Client: My target is a response regulator receiver protein from Gammaproteobacteria: MTTARPTVLLCDDSRALRMLAASQLEEAGFRVVGEAGNGHEAQAQYRALKPDVVLLDLVMPECDGRQALAGILEHDPQAKVVILSSLGAQSDIEHCLRSGARSYLQKPIDPEVMERVLREVLA

The starting binder is this nanobody: QLQLVESGGGLVQAGGSMRLSCAASGSISGYLMGWHRQAPGKQRELVAAIYGGVSGADDSVKGRFTISRDNTKNTVYLQMNSLKVEDTAVYYCARPDSKRYTLAYWGQGTQVTVSS

A model of the two together, with the target as the first chain:
């Protein structure tokens, strides 16, 4: 018997951070359906997979998270995008929220905070 | 600079267990730490990672390998159970840079050989 789990697109150029986040997402009852290491991949994967939520790092090579956020929302204004940020990125976070991101998480990601934020965004 | 020294490798029969240790010359508290491996003729690949109290492992070893750390000893461990011949590799401890793999600190590696 299978139960539908909310789907996640995980976008960060760090393979180790994606492995950790994917592990925690799976334990919390989410399903990681795709991964991206840059903003171009993030946009392409969003269109292909139509995930329930996107975790989107702001700093990625080639095409950063702010560009990816804009592209995803231009394609799908209802997209649920949660920004991943480092300490000291408050102005970037505020910009992304004004641009339509639904919430944010600071790295290193606390699993309990992550689950709560994602459940709220999906509610 | 940070030095990482792996130990605990060797020869083990398939189905066996082994625990690798990685001693760091400085504090590892608050840093992402990882174990990678390189099998003959293959590229180095991430096996397991730990960051704070959160850990994860590659699907090929999930359920068999567990990464852990002891911050008071500045040591990272890899517990390997139900070993298979395909786990044969040199295992490296690393403190990866979260954005730039080439800026990571690496150990010299420890050989793990799994015989049938």
């Amino acid at each position: 018997m299978t139960t539908a789990r909310p789907t996640v697109l995980l976008c960060d150029d760090s393979r180790a951070l994606r492995m950790l986040a994917a592990s925690q997402l799976e334990e919390a009852g989410f399903r990681v359906v795709g991964e991206a290491g840059n903003g171009h991949e993030a946009q392409a994967q969003y269109r292909a997979l139509k995930p329930d939520v996107v975790l989107l790092d702001l700093v990625m090579p080639e095409c950063d998270g702010r560009q990816a956020l804009a592209g995803i929302l231009e394609h799908d204004p209802q997209a649920k995008v949660v920004i991943l940020s480092s300490l000291g990125a408050q102005s970037d976070i505020e910009h992304c929220l004004r641009s339509g991101a639904r919430s944010y998480l600071q790295k290193p990601i606390d699993p309990e905070v992550m689950e709560r934020v994602l459940r709220e965004v999906l509610a | 600079q940070l030095q990482l020294v792996e130990s605990g490798g060797g020869l083990v029969q398939a189905g066996g267990s082994m625990r690798l240790s990685c001693a760091a010359s400085g504090s590892i508290s608050g840093y992402l730490m990882g174990w990678h491996r390189q099998a003959p003729g293959k590229q180095r690949e991430l096996v397991a990672a730990i960051y704070g109290g959160v850990s994860g492992a590659d699907d090929s070893v999930k359920g068999r390998f567990t990464i852990s750390r002891d911050n008071t000893k500045n040591t990272v461990y890899l517990q390997m159970n139900s070993l298979k011949v395909e786990d044969t590799a040199v295992y490296y401890c690393a403190r990866p840079d979260s954005k730039r793999y080439t800026l990571a600190y690496w150990g010299q590696g420890t050989q793990v050989t799994v015989s049938s």

Where do they meet?

Consultant: Mainly along a target helix. The binder's Leu32, in CDR1, rests against target Ala16, Leu17 and Leu20, and its framework Leu46 against target Arg15, Ala16 and Met19. In CDR2, Ala49 meets target Leu20, Tyr51 meets target Leu17 and Pro108, and Val54 meets target Gln24 and Pro111. Numbering is sequential along each chain, with no antibody scheme. All structures and binding effects here are computed predictions, not laboratory measurements.

Client: What does Tyr51Gly do in the binder's CDR2?

Consultant: It is predicted to destabilize the complex greatly. Glycine removes the ring lying against target Leu17 and Pro108, and the variant has no reliable modelled placement. That suggests the ring is an anchor.

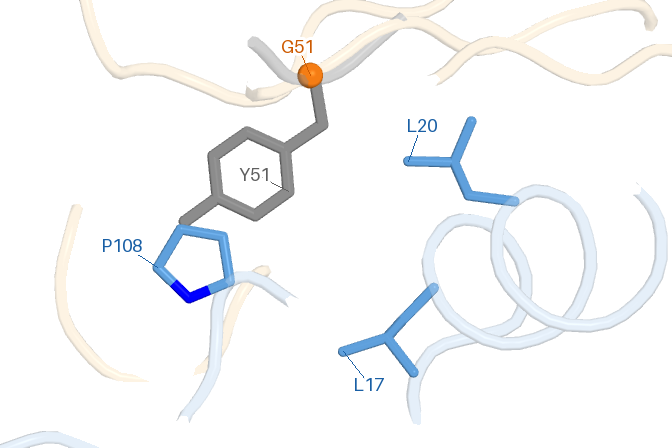
Tyr51Gly, with the old side chain in gray, the new residue in orange, and target Leu17, Leu20 and Pro108 in blue. In every panel, a dashed line is a polar contact in that particular model; the text follows the consensus of the predictions, so the two can differ.

Client: And Gly56Ala, in the same loop?

Consultant: This change is predicted to stabilize the complex greatly, giving the best design so far, on which further changes build. Glycine only grazes target Met19 and Leu20, whereas alanine settles against both. Its methyl group probably fills a small hydrophobic gap.

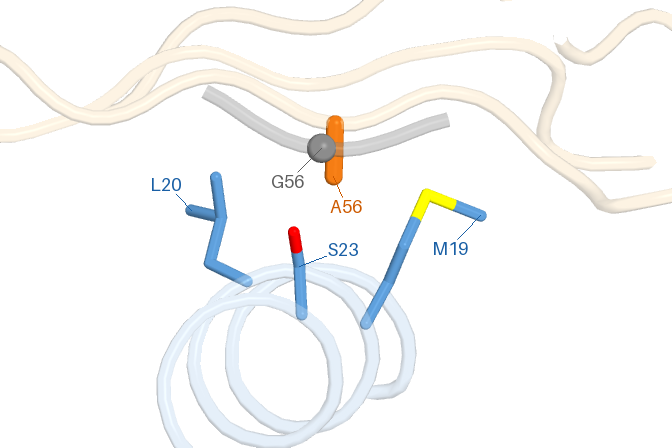
Gly56Ala beside target Met19, Leu20 and Ser23.

Client: What about Ala49Ile, also in CDR2?

Consultant: A large destabilization is predicted, so alanine stays. It sits against target Ala16 and Leu20, while the isoleucine variant finds no convincing binding position. The space seems too tight for a bulky branched side chain.

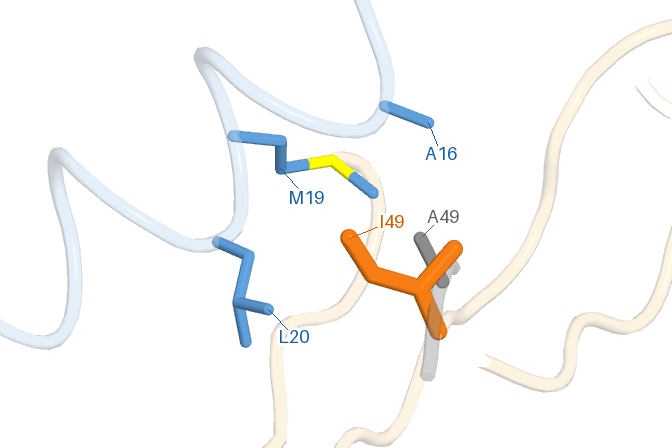
Ala49Ile with target Ala16, Met19 and Leu20.

Client: How does Ala49Lys fare?

Consultant: It too is predicted to destabilize the complex severely. No dependable arrangement emerges, so the reason is an inference: lysine would push a long, charged chain into alanine's nonpolar contact with target Ala16 and Leu20.

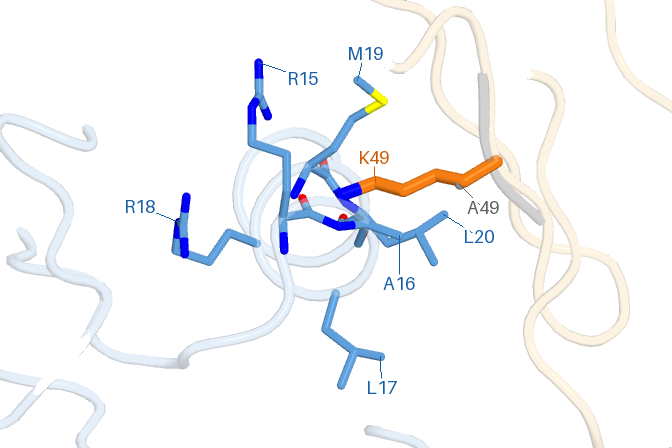
Ala49Lys laid onto the earlier design's pose, with target residues Arg15 through Leu20.

Client: Suppose Tyr51Ser is paired with Thr102Arg in CDR3?

Consultant: The pair is predicted to destabilize the complex and is dropped. Serine gives up the ring's contacts with target Leu17 and Pro108 and only brushes Leu20, although binder Leu32 gains contact with that same leucine. Position 102 has no lasting contact before or after. The missing ring is a plausible cause, but neither change is isolated.

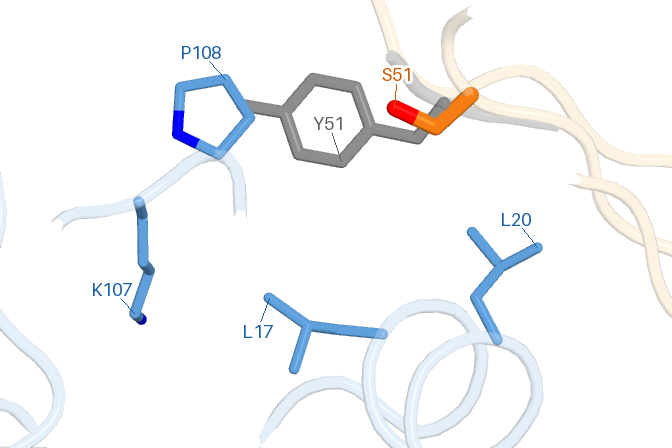
Tyr51Ser near target Leu17, Leu20, Lys107 and Pro108.

Client: What about Ala49Val with Tyr101Ile in CDR3?

Consultant: Together they are predicted to destabilize the complex strongly. Valine keeps alanine's contacts with target Ala16 and Leu20 and adds Met19, while isoleucine loses tyrosine's faint touch on target Ser14. The added contact may reflect crowding, though either change could be responsible. Neither is kept.

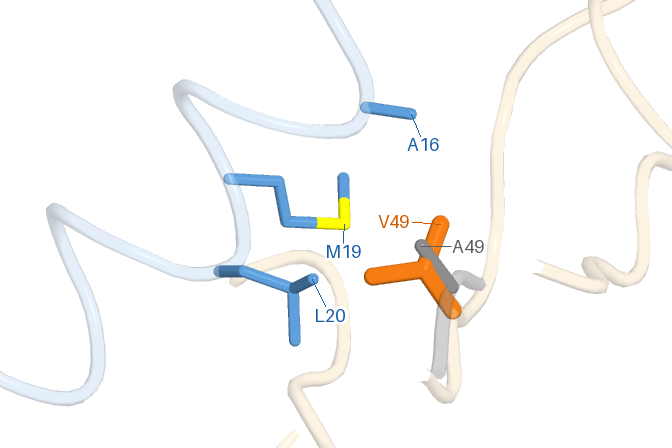
Ala49Val beside target Ala16, Met19 and Leu20.

Client: And Ala49Arg alone?

Consultant: The prediction is a much less stable complex, with no trustworthy placement of the binder. Arginine is large and charged, and probably cannot fit where alanine meets target Ala16 and Leu20.

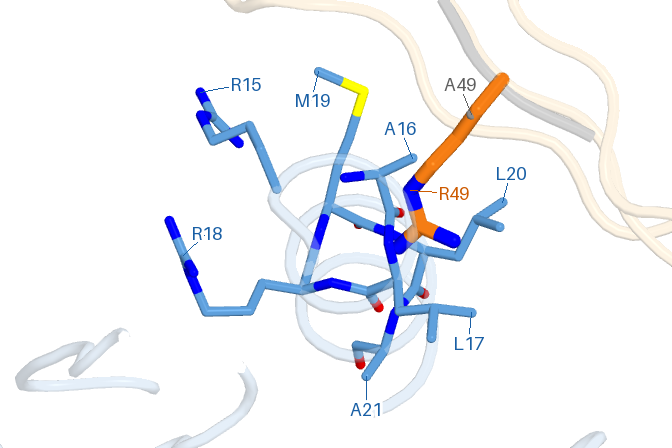
Ala49Arg laid onto the earlier design's pose, with target residues Arg15 through Ala21.

Client: What happens with Ala104Asp, in CDR3?

Consultant: It is predicted to stabilize the complex, and joins Gly56Ala in the best design so far. The change adds a negative charge, but neither residue touches the target consistently, so the contacts do not explain the gain.

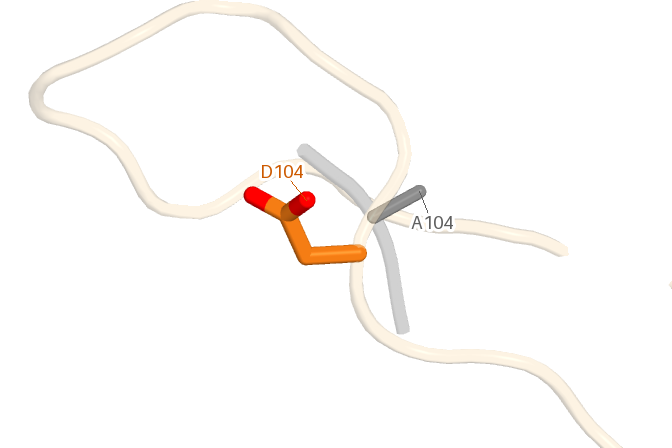
Ala104Asp, with no target residue close enough to be drawn.

Client: Back in CDR2, what does Ala56Val do?

Consultant: Valine is predicted to destabilize the complex greatly, so Ala56 remains. It retains the contacts with target Met19 and Leu20 and extends to Ser23. A gap that suits one methyl group apparently accommodates a branched side chain poorly.

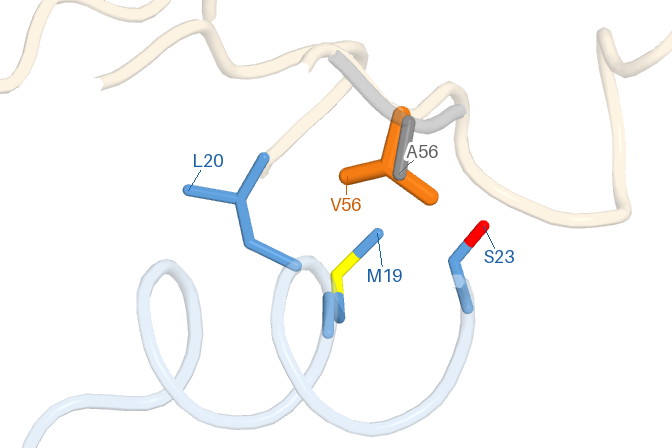
Ala56Val with target Met19, Leu20 and Ser23.

Client: How about Leu32Thr in CDR1 with Val54Leu in CDR2?

Consultant: That variant is predicted to destabilize the complex sharply and is set aside. Leu32 lies against target Ala16 and Leu17, whereas the smaller, more polar threonine only skims Ala16 and Leu20. Leu54 keeps valine's target partners, Gln24 and Pro111. Lost hydrophobic packing at 32 could explain the result, but extra bulk at 54 may contribute.

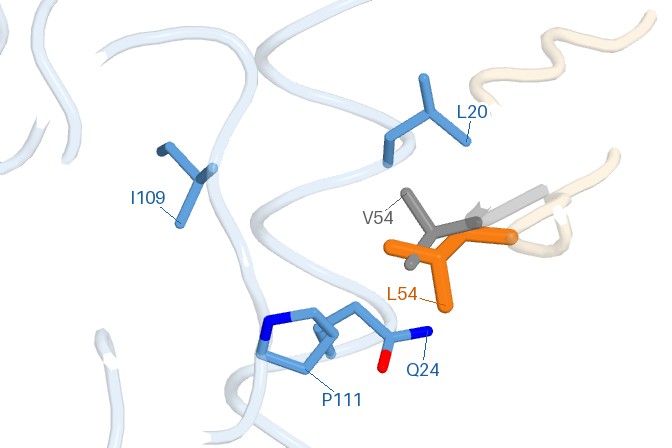
Val54Leu among target Leu20, Gln24, Ile109 and Pro111.

Client: And Val54Gln by itself?

Consultant: Predicted stability is about the same, and valine stays. Glutamine keeps the contact with target Pro111 but loses the one with Gln24. This position seems to tolerate a longer, polar side chain.

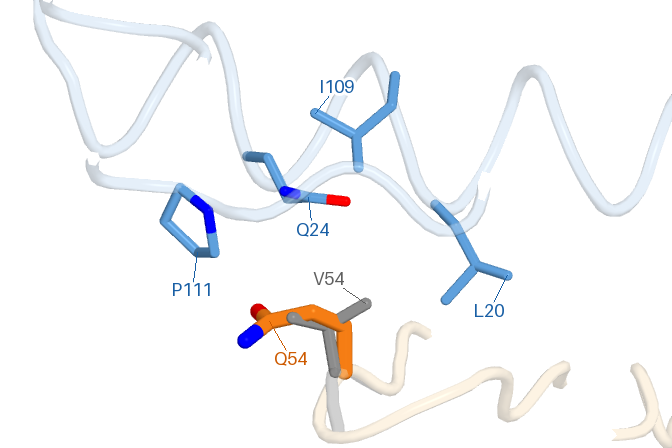
Val54Gln among target Leu20, Gln24, Ile109 and Pro111.

Client: What does Ala56Asp give?

Consultant: A large predicted destabilization. Aspartate trades alanine's packing against target Met19 and Leu20 for a hydrogen bond to Ser23, and binder Leu32 loses contact with target Leu17. The bond probably cannot repay the lost packing and the cost of a charge beside nonpolar residues.

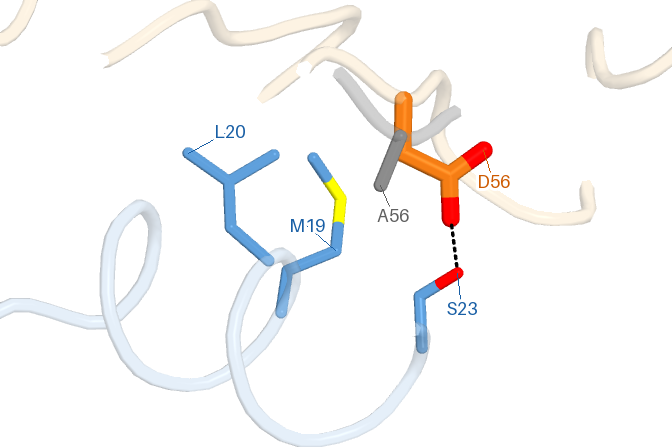
Ala56Asp beside target Met19, Leu20 and Ser23.

Client: What about Tyr51Phe?

Consultant: It leaves predicted stability essentially unchanged, and tyrosine is retained. Phenylalanine lacks the hydroxyl but covers target Leu17 and Pro108 just as tyrosine does. Taken with the glycine and serine variants, this points to the aromatic ring as the useful part.

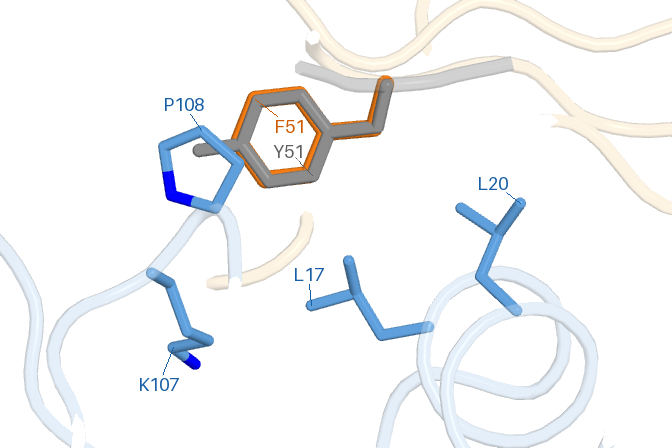
Tyr51Phe near target Leu17, Leu20, Lys107 and Pro108.

Client: And Ala49Gly?

Consultant: Glycine is predicted to destabilize the complex greatly. Alanine's packing against target Leu20 gives way to glancing contact with Met19 and Leu20, and glycine may also loosen the backbone. Since the larger residues fare badly too, a single methyl group appears to match this space.

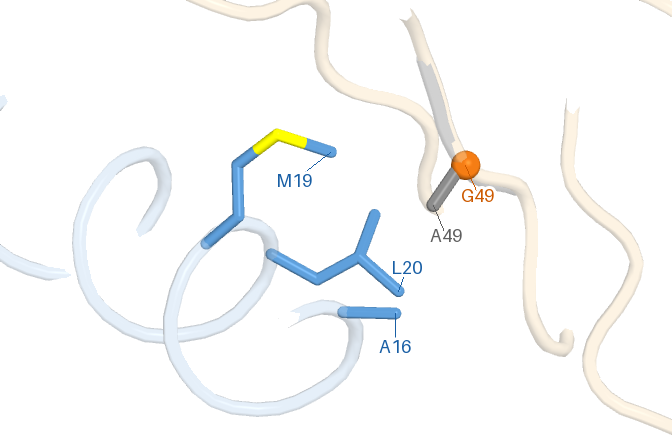
Ala49Gly with target Ala16, Met19 and Leu20.

Client: What do Pro96Leu and Lys99Gly do together in CDR3?

Consultant: They are predicted to stabilize the complex, and both enter the best design so far. Neither old residue holds a steady contact, and the new ones touch only lightly: Leu96 at target Ala16, Gly99 at target Val59 and Lys107. Their neighbours gain more. Binder Ser98 forms a backbone hydrogen bond to target Lys107, Arg100 meets target Ser86, and Tyr101 meets target Val59.

Removing proline and adding glycine may let the loop reshape, and losing a positive charge near target Lys107 may help. Neither change can be credited alone.

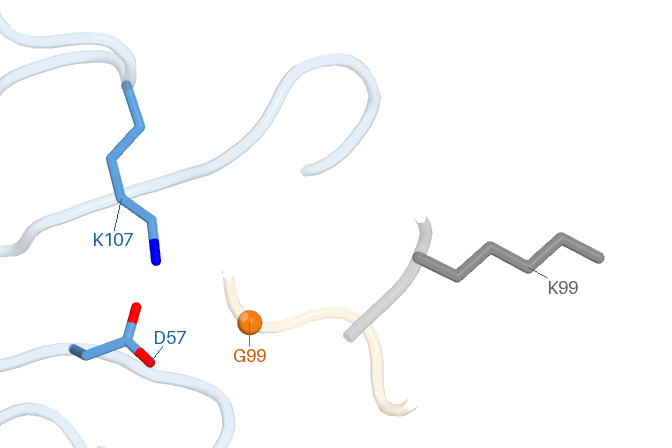
Lys99Gly, with the old binder laid onto the new pose, near target Asp57 and Lys107.

Client: How about Ser98Thr with Tyr101Gly, in that same loop?

Consultant: The predicted effect is roughly neutral, and the pair is not adopted. Threonine preserves the backbone hydrogen bond to target Lys107 and adds packing against Leu17. Glycine loses tyrosine's contact with target Val59 and its hydrogen bond to the backbone of target Met60. Gain and loss may cancel, or both may matter little.

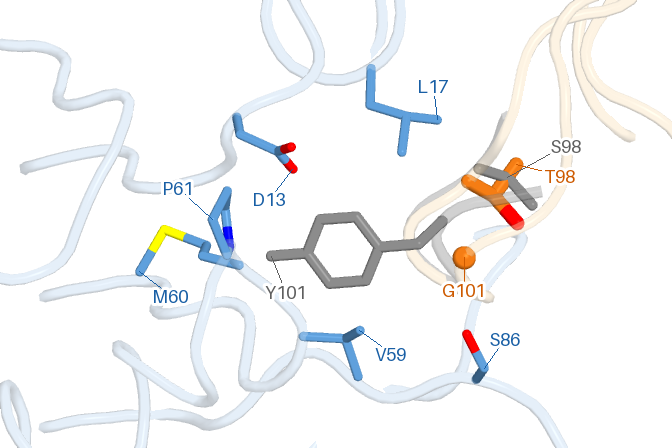
Ser98Thr and Tyr101Gly with target Asp13, Leu17, Val59, Met60, Pro61 and Ser86.

Client: Which design comes out best overall?

Consultant: The one carrying Gly56Ala, Pro96Leu, Lys99Gly and Ala104Asp: QLQLVESGGGLVQAGGSMRLSCAASGSISGYLMGWHRQAPGKQRELVAAIYGGVSAADDSVKGRFTISRDNTKNTVYLQMNSLKVEDTAVYYCARLDSGRYTLDYWGQGTQVTVSS

It is predicted to form a far more stable complex than the starting nanobody, and its interface is modelled with confidence.

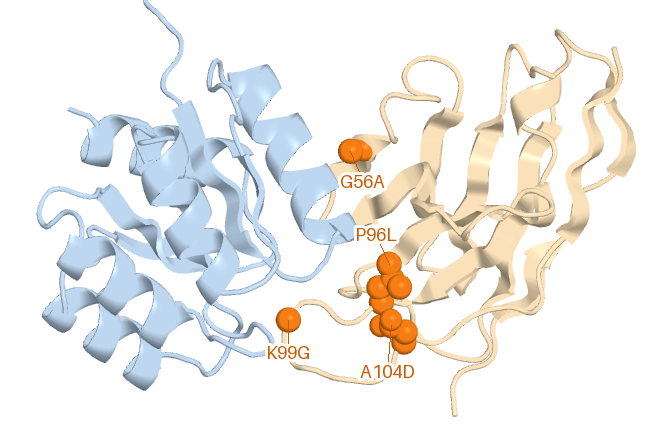
The whole final complex, with the target pale blue, the binder pale orange, and side chains that differ from the start as orange spheres.

Client: So what does this target want from a binder?

Consultant: The predictions favor closely fitted nonpolar contact around target Ala16, Leu17, Met19 and Leu20. That means alanine at binder positions 49 and 56, and an aromatic ring, tyrosine or phenylalanine, at 51 against target Leu17 and Pro108. Binder Leu32 and Leu46 complete the patch, though Leu32 is changed only in a pair and Leu46 never. Position 54 accepts valine or glutamine.

In CDR3, they favor Asp104, for unclear reasons, and Leu96 together with Gly99. In that loop, Ser98 hydrogen-bonds to target Lys107, while Arg100 and Tyr101 bond to the backbones of target Leu87 and Met60, respectively. Tyr101 looks dispensable, at least alongside Thr98.

They argue against removing the ring at 51, and against glycine, branched side chains or the charged ones tried at 49 and 56. At those two positions, fitting the space appears to matter more than reaching additional target residues.